Biochemist: How does an antibody grip a surface where greasy side chains lie beside acidic ones? That is the problem at this site on the molybdopterin synthase sulfur carrier subunit from Agaricomycetes.

The target is: MSTSAPPEITVLYFAAASTATGLTVERVPLPSGEPLPLTSLADLLVSRHPKTNLDKVLLSSQWSVDADMVDEPEKVVLKGGEEVAVICPVSGG

The starting antibody Fv is: VH: QVQLVQSGAEVKKPGASVKVSCKAFGYTFLDDLIHWVRQAPGQGLEWVGWIFPGDGATRYAQKFQGRVTMTRDTSISTAYMELSRLRSDDTAVYYCARSNLFSLLKQVSWGQGTMVTVSS VL: DIQMTQSPSSVSASVGDRVTIACQASQYIRSLLNWYQQRPGKAPQLLIYKASNLQSGVPSRFSGSGSGTDFTLTINSLQPEDFATYYCQQFLLVATTFGGGTKLEIK

A model of the two together, with the target as the first chain:
Amino acid sequence: MSTSAPPEITVLYFAAASTATGLTVERVPLPSGEPLPLTSLADLLVSRHPKTNLDKVLLSSQWSVDADMVDEPEKVVLKGGEEVAVICPVSGG
Amino acid sequence: QVQLVQSGAEVKKPGASVKVSCKAFGYTFLDDLIHWVRQAPGQGLEWVGWIFPGDGATRYAQKFQGRVTMTRDTSISTAYMELSRLRSDDTAVYYCARSNLFSLLKQVSWGQGTMVTVSS
Amino acid sequence: DIQMTQSPSSVSASVGDRVTIACQASQYIRSLLNWYQQRPGKAPQLLIYKASNLQSGVPSRFSGSGSGTDFTLTINSLQPEDFATYYCQQFLLVATTFGGGTKLEIK
């Protein structure tokens, strides 16, 4: 019987978030294979990148999930397979 | 109005390199991705990669890894794609296309295309 | 890599006809699919994003449907300017893929 890997998401890092992690893309397994509230993702990402300023960067960042900007992160649950972008303002736009 | 203006046609010999430019007008260059997409004569569209001008981050299609370099000069709002070790099947029109970082799906502005011909 | 298969590769139709074009993904992509129109000698233009959303300025005779792996572009009441090649694209930013295209020709 083929063992399925834990569900995972793909995180894309831009601007200061990319600088903080040293990555442009990271595959992130969901803890315990259970759905993850988007409001819990910041702590998960920070725990994967200790000794960086990612915690501060994420405080000023927005999320995009599957190319949609998230207005209300508390209403979003990640089930695996999503593409999540960490978007830091780089201009006043 | 948003506009992407590309450099002119190039004729190259096999083994050479080409660098195509894409100058952006009408939006904040740092805010949006620039994709590069090519189309060989009579063929379909093929994604080459993207660059984020805000930090210079890039992502390349696997087929082009090791041969393509995407860069930008933020002082003149210009993105570049350099393809090395050219061969005849690299003959194509190369397009740049903008996608809004906050709506990552939409490649909403395209350059006019740059014909690159690789022949002996 | 996700492969995108378009069918038919070409279709002949008359002004006023209704045409449907299919696109199939090799893996489940939810609704992360765009449709483009390309006229000869021109750059592609976005028609439909996220499977069913009409891009601003695109005539309402264009529509998209589908989710998962099977997607359809429909053009109602073809106009002379609609004779072009149409491409689908799945758009995961880690790797994006275009379909092979469908050429719509005047009968």

Structural biologist: The structures and binding effects are all computed, and only experiments could confirm them. Numbering is sequential along each chain, and residues not marked heavy-chain or light-chain belong to the target. Each step is compared with the baseline, the best design so far.

Biochemist: Heavy-chain D55 rests against A15 and hydrogen-bonds to its backbone. Does heavy-chain D55S cost us any binding?

Structural biologist: Yes, the predicted loss is large, so aspartate stays. The variant cannot be placed reliably on the target, leaving its contacts unknown. Serine may be too short to reach that backbone.

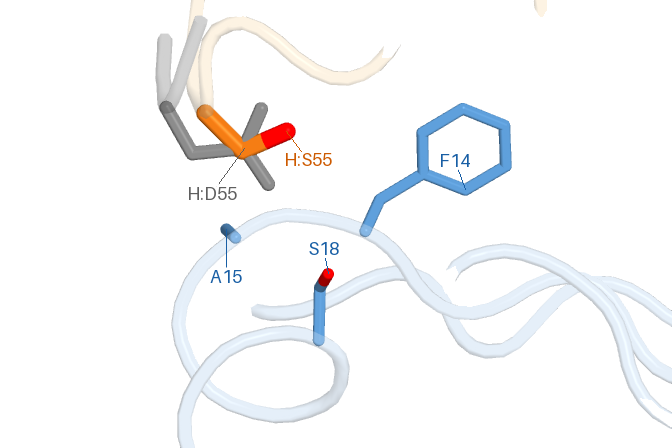
Heavy-chain D55S near F14, A15 and S18, with the old side chain gray, the new one orange and target residues blue. These views use one predicted model apiece and draw its polar contacts as dashes; some don't hold up in repeat predictions, and the text doesn't count them.

Biochemist: Heavy-chain D31 grazes V90, and heavy-chain F102 lies against M69 and I87. Should heavy-chain D31E+F102R be considered a gain-of-binding variant?

Structural biologist: Yes, it gains predicted binding and becomes the baseline. Glutamate still only grazes V90, while arginine keeps both of phenylalanine's partners, plausibly through its hydrocarbon stem. These contacts don't explain the gain, and neither mutation can be credited alone.

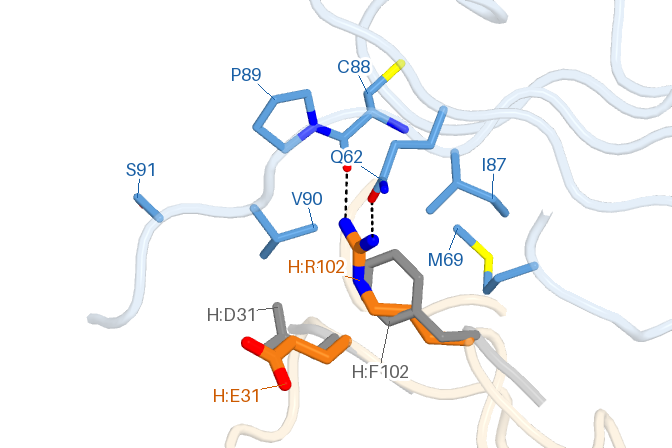
Heavy-chain D31E+F102R with target Q62, M69, I87 and V90.

Biochemist: Light-chain L92 sits against E83. Does light-chain L92S strengthen binding?

Structural biologist: Yes, modelled binding strengthens, and serine is carried forward. It hydrogen-bonds to E83, and a small hydroxyl group probably suits that carboxylate better than leucine does. Heavy-chain L104 also gains contact with A67, although light-chain V94 loses its packing with V25 and its backbone hydrogen bond to E83.

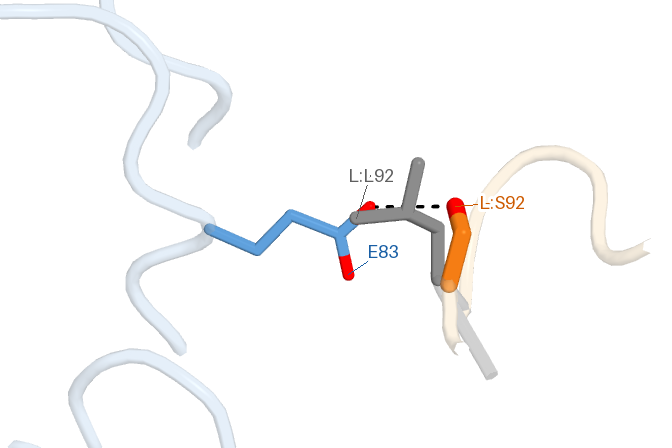
Light-chain L92S beside target E83.

Biochemist: Heavy-chain L101 touches F14 and I87, and light-chain L32 leans on D66. Briefly: heavy-chain L101Y + light-chain L32K and binding?

Structural biologist: The pair impairs it in the prediction, so both leucines stay. Tyrosine trades F14 and I87 for M69. Lysine lies against D66 without forming a salt bridge, and light-chain K50 loses a hydrogen bond to the D66 backbone. The lost hydrophobic packing may matter, but either mutation could be responsible.

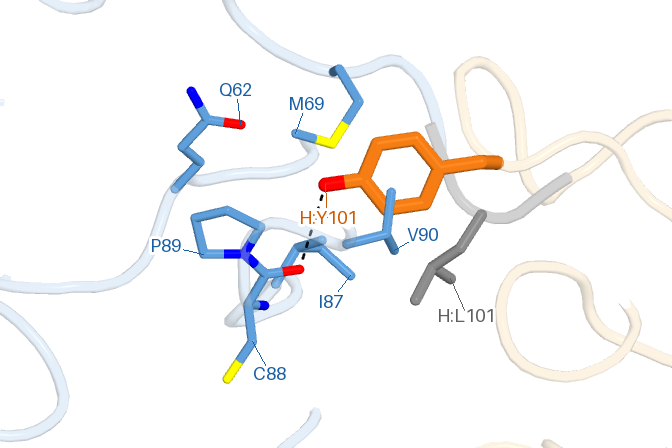
Heavy-chain L101Y near target Q62, M69 and I87, with the old binder laid onto the new pose.

Biochemist: Light-chain F91 rests on A67. True or false: light-chain F91N would cost some binding.

Structural biologist: True, computed binding falls, and phenylalanine stays. Asparagine makes no lasting target contact, probably being too short and polar to cover the alanine methyl group.

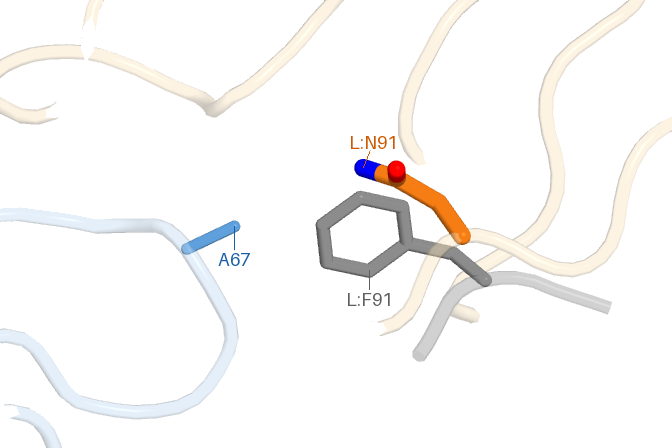
Light-chain F91N beside target A67.

Biochemist: Back to light-chain L32, lying against D66. Is binding enhanced by light-chain L32W?

Structural biologist: No, it is predicted to be greatly diminished, so we keep leucine. Tryptophan hydrogen-bonds to D66 and presses against both D66 and E83, so the contacts alone don't explain the loss. Its large ring might crowd these carboxylates or cut them off from water.

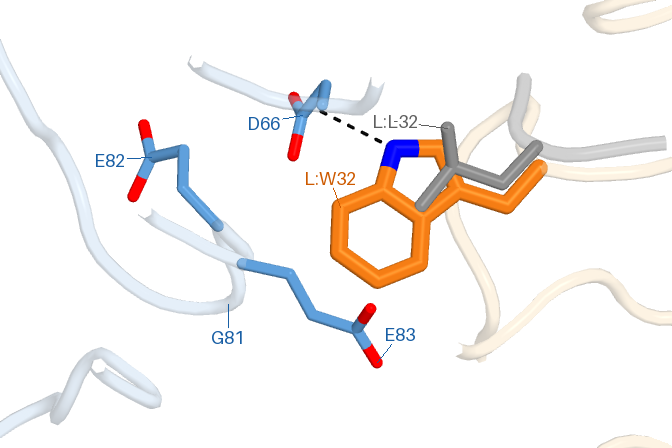
Light-chain L32W with target D66, G81, E82 and E83.

Biochemist: Light-chain S92 hydrogen-bonds to E83. Does light-chain S92D cost us anything?

Structural biologist: Yes, a great deal of predicted binding, so serine stays. Aspartate lies against E83 without the hydrogen bond, and the neighbouring negative charges probably repel. A new contact between heavy-chain L30 and target G92 does not compensate.

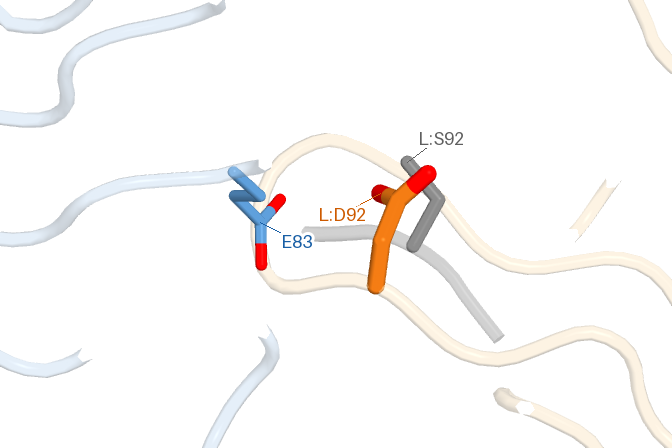
Light-chain S92D beside target E83.

Biochemist: Heavy-chain A57, in CDR-H2, only brushes T24. Should heavy-chain A57G count as a gain-of-binding variant?

Structural biologist: Yes, it gains binding in the model and joins the baseline. Glycine has no persistent target contact itself, but heavy-chain L33 now meets F14, and heavy-chain W50 meets T24. Removing the methyl group, or freeing the backbone, may let nearby residues settle closer.

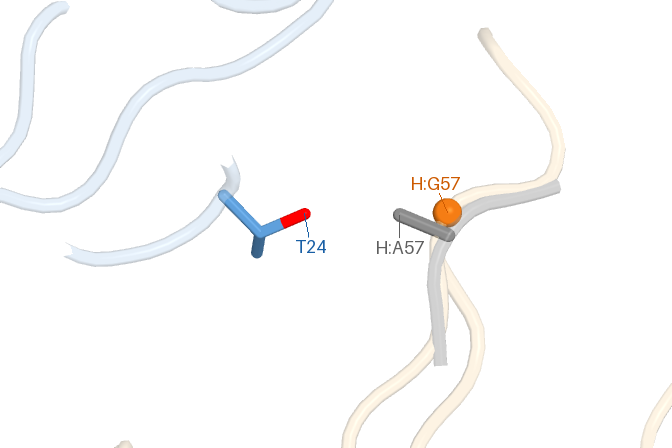
Heavy-chain A57G near target T24.

Biochemist: Heavy-chain L101 touches F14 and I87, while heavy-chain R102 lies along M69 and I87 and now hydrogen-bonds to Q62. Does heavy-chain L101W+R102H strengthen binding?

Structural biologist: No, predicted binding gets much weaker, and the pair is dropped. Tryptophan keeps I87 but loses F14, and histidine merely skims A67, D68 and M69. The contacts gained in the previous step vanish, as does the bond from light-chain K50 to the D66 backbone. The rings may unseat CDR-H3, though their effects cannot be separated.

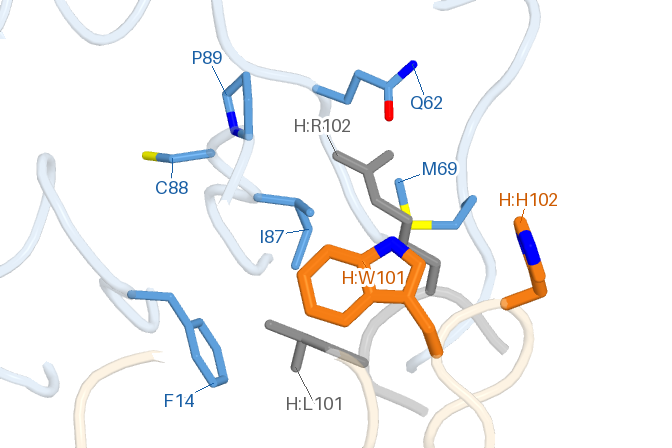
Heavy-chain L101W+R102H with target F14, Q62, M69 and I87.

Biochemist: Light-chain K50 bonds to the D66 backbone and forms a salt bridge with D68. Light-chain V94 skims T10, V25 and E83. Briefly: light-chain K50Y+V94R and binding?

Structural biologist: Severely impaired, by the prediction, so neither is kept. Tyrosine loses both polar interactions and hardly reaches D66. Arginine meets T10 but approaches the positive R27. Lost attraction and added repulsion could both contribute, despite new backbone hydrogen bonds from CDR-H3 to A67 and M69.

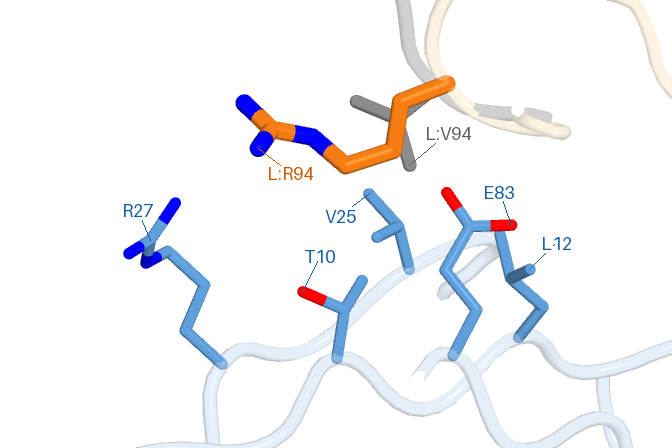
Light-chain V94R with target T10, V25, R27 and E83.

Biochemist: Heavy-chain E31 grazes V90, and light-chain S92 bonds to E83. True or false: heavy-chain E31M + light-chain S92H would cost some binding.

Structural biologist: True, modelled binding drops, and the baseline stands. Methionine only brushes I87, C88 and V90, while histidine touches E83 without a hydrogen bond. Heavy-chain R102 also exchanges its Q62 bond for a salt bridge with D71 and a backbone bond with M69. Losing serine's bond is a plausible cause, but this step doesn't isolate it.

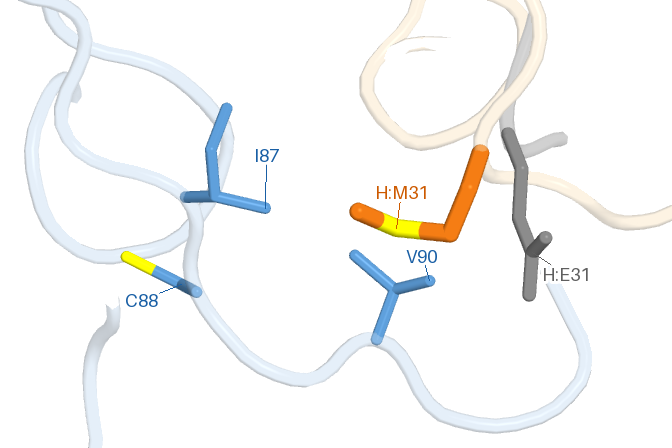
Heavy-chain E31M near target I87, C88 and V90.

Biochemist: Heavy-chain G54 has no regular target partner, whereas heavy-chain R102 engages Q62, M69 and I87. Is binding enhanced by heavy-chain G54N+R102D?

Structural biologist: No, expected binding is diminished, so the pair is set aside. Asparagine lightly touches A15 and V90. Aspartate loses the Q62 bond and scarcely reaches M69 and I87. A short acid may be a poor substitute for arginine's long side chain, although the asparagine could also contribute.

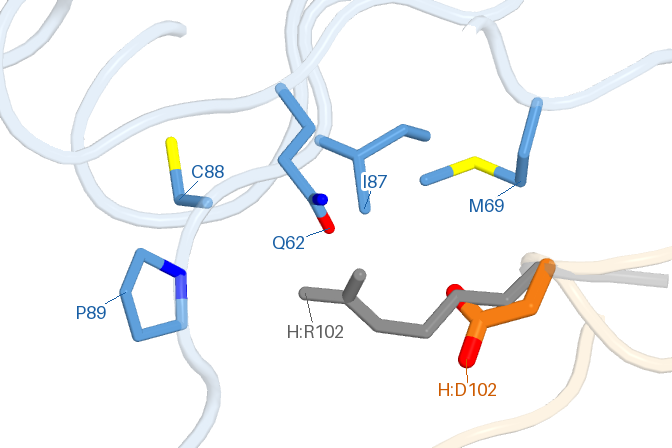
Heavy-chain R102D with target Q62, M69 and I87.

Biochemist: Given the hydrogen bond from light-chain S92 to E83, does light-chain S92Y cost us anything?

Structural biologist: Yes, predicted binding falls steeply, and serine remains. Tyrosine lies against E83 without bonding to it. Light-chain V94 regains its backbone bond to E83, but the heavy chain loses contacts with V90, F14 and A67. The bulky ring probably shifts the wider interface.

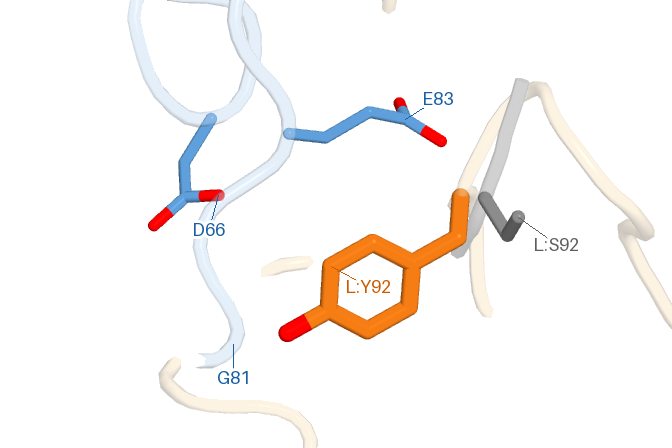
Light-chain S92Y with target D66, G81 and E83.

Biochemist: Heavy-chain Q107 makes no stable target contact, and light-chain V94 skims T10, V25 and E83. Is heavy-chain Q107I + light-chain V94T a gain-of-binding variant?

Structural biologist: No, the computed effect is about neutral, and neither is adopted. Isoleucine finds no partner either, while threonine bonds to E83 through both backbone and side chain. The heavy chain gains contacts with L12 and A15 but loses others with V90 and I87, and light-chain R30 loses its bond to the G81 backbone. The gains and losses may cancel.

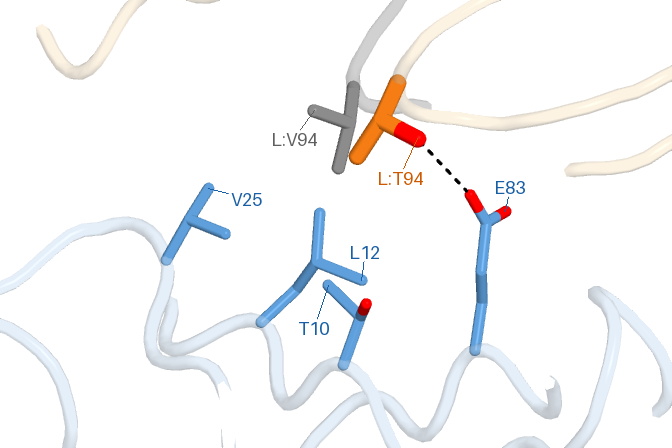
Light-chain V94T with target T10, L12, V25 and E83.

Biochemist: Light-chain L93 nestles against L12, and its backbone hydrogen-bonds to E83. Does light-chain L93E strengthen binding?

Structural biologist: No, it is predicted to be far weaker, so leucine stays. Glutamate holds neither contact, and heavy-chain contacts with T24, Q62 and A67 go too. A carboxylate probably fits poorly between a hydrophobic side chain and another acid.

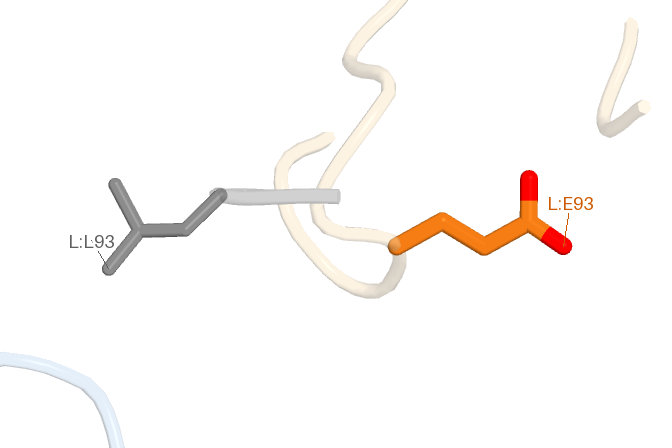
Light-chain L93E with the old binder laid onto the new pose and no target residue close enough to draw.

Biochemist: Light-chain K50 holds the D66 backbone and pairs with the charge of D68. Briefly: light-chain K50R and binding?

Structural biologist: Essentially no predicted effect, so lysine stays. Arginine bonds to the backbones of D66 and A67 and lies against D68 without the salt bridge. The extra backbone bonding may make up the difference.

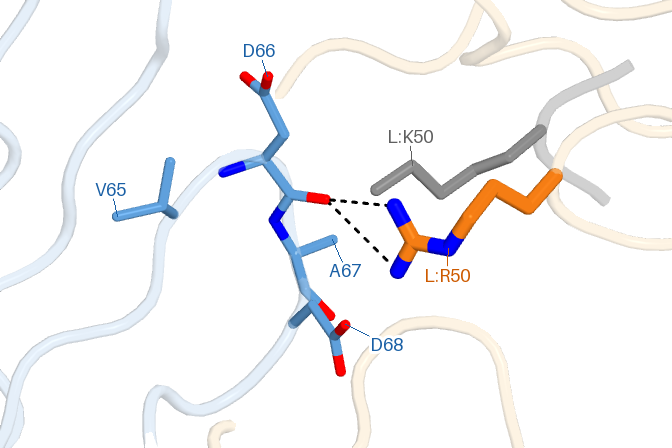
Light-chain K50R with target V65, D66, A67 and D68.

Biochemist: Light-chain V94 still only brushes T10, V25 and E83. True or false: light-chain V94D would cost some binding.

Structural biologist: False; modelled binding is about the same, and the baseline keeps valine. Aspartate meets T10 and forms a salt bridge with R27. However, heavy-chain R59 now lies near that same positive residue, and heavy-chain L30 loses V90, which may offset the benefit.

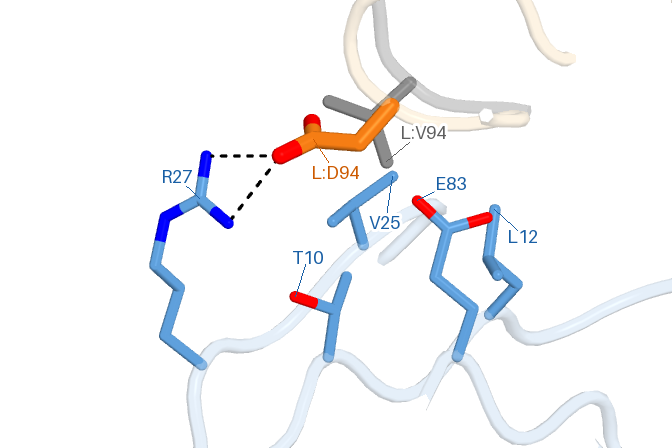
Light-chain V94D with target T10, V25, R27 and E83.

Biochemist: Which design comes out best overall?

Structural biologist: The one carrying heavy-chain D31E+A57G+F102R and light-chain L92S. It is predicted to bind far better than the start, and its interface is modelled with confidence.

Its sequence is: VH: QVQLVQSGAEVKKPGASVKVSCKAFGYTFLEDLIHWVRQAPGQGLEWVGWIFPGDGGTRYAQKFQGRVTMTRDTSISTAYMELSRLRSDDTAVYYCARSNLRSLLKQVSWGQGTMVTVSS VL: DIQMTQSPSSVSASVGDRVTIACQASQYIRSLLNWYQQRPGKAPQLLIYKASNLQSGVPSRFSGSGSGTDFTLTINSLQPEDFATYYCQQFSLVATTFGGGTKLEIK

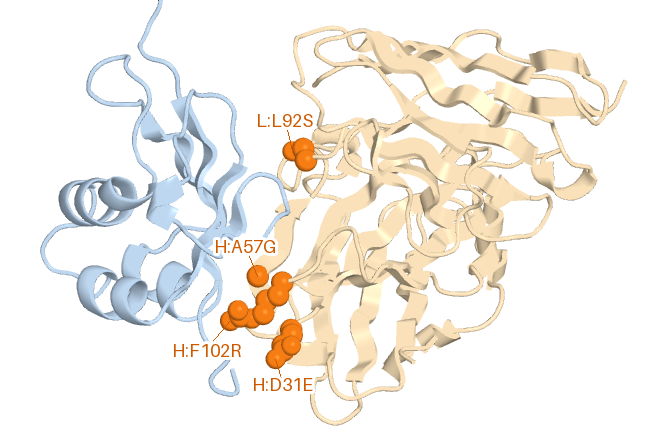
The whole final complex, with the target pale blue, the binder pale orange and side chains that differ from the start as orange spheres.

Biochemist: So what does this target want from a binder?

Structural biologist: The predictions favor hydrophobic cover for its greasy residues: leucine at heavy-chain 101 for F14 and I87, phenylalanine at light-chain 91 for A67, and leucine at light-chain 93 for L12. Heavy-chain L33, W50 and F52 also surround F14, though no step varies them, and glycine at heavy-chain 57 seems to help that region settle.

Among polar contacts, they favor aspartate at heavy-chain 55 for the A15 backbone, a small neutral serine at light-chain 92 for E83, and lysine or arginine at light-chain 50 beside D66 and D68. Arginine at heavy-chain 102 appears to suit Q62, M69 and I87, though the evidence comes only from paired mutations.

They disfavor acids at light-chain 92 and 93, bulky rings at light-chain 32 and 92, and possibly rings at heavy-chain 101. Light-chain 94 is more tolerant, with arginine the suspect exception, but an added hydrogen bond or salt bridge there brings no clear gain in predicted binding.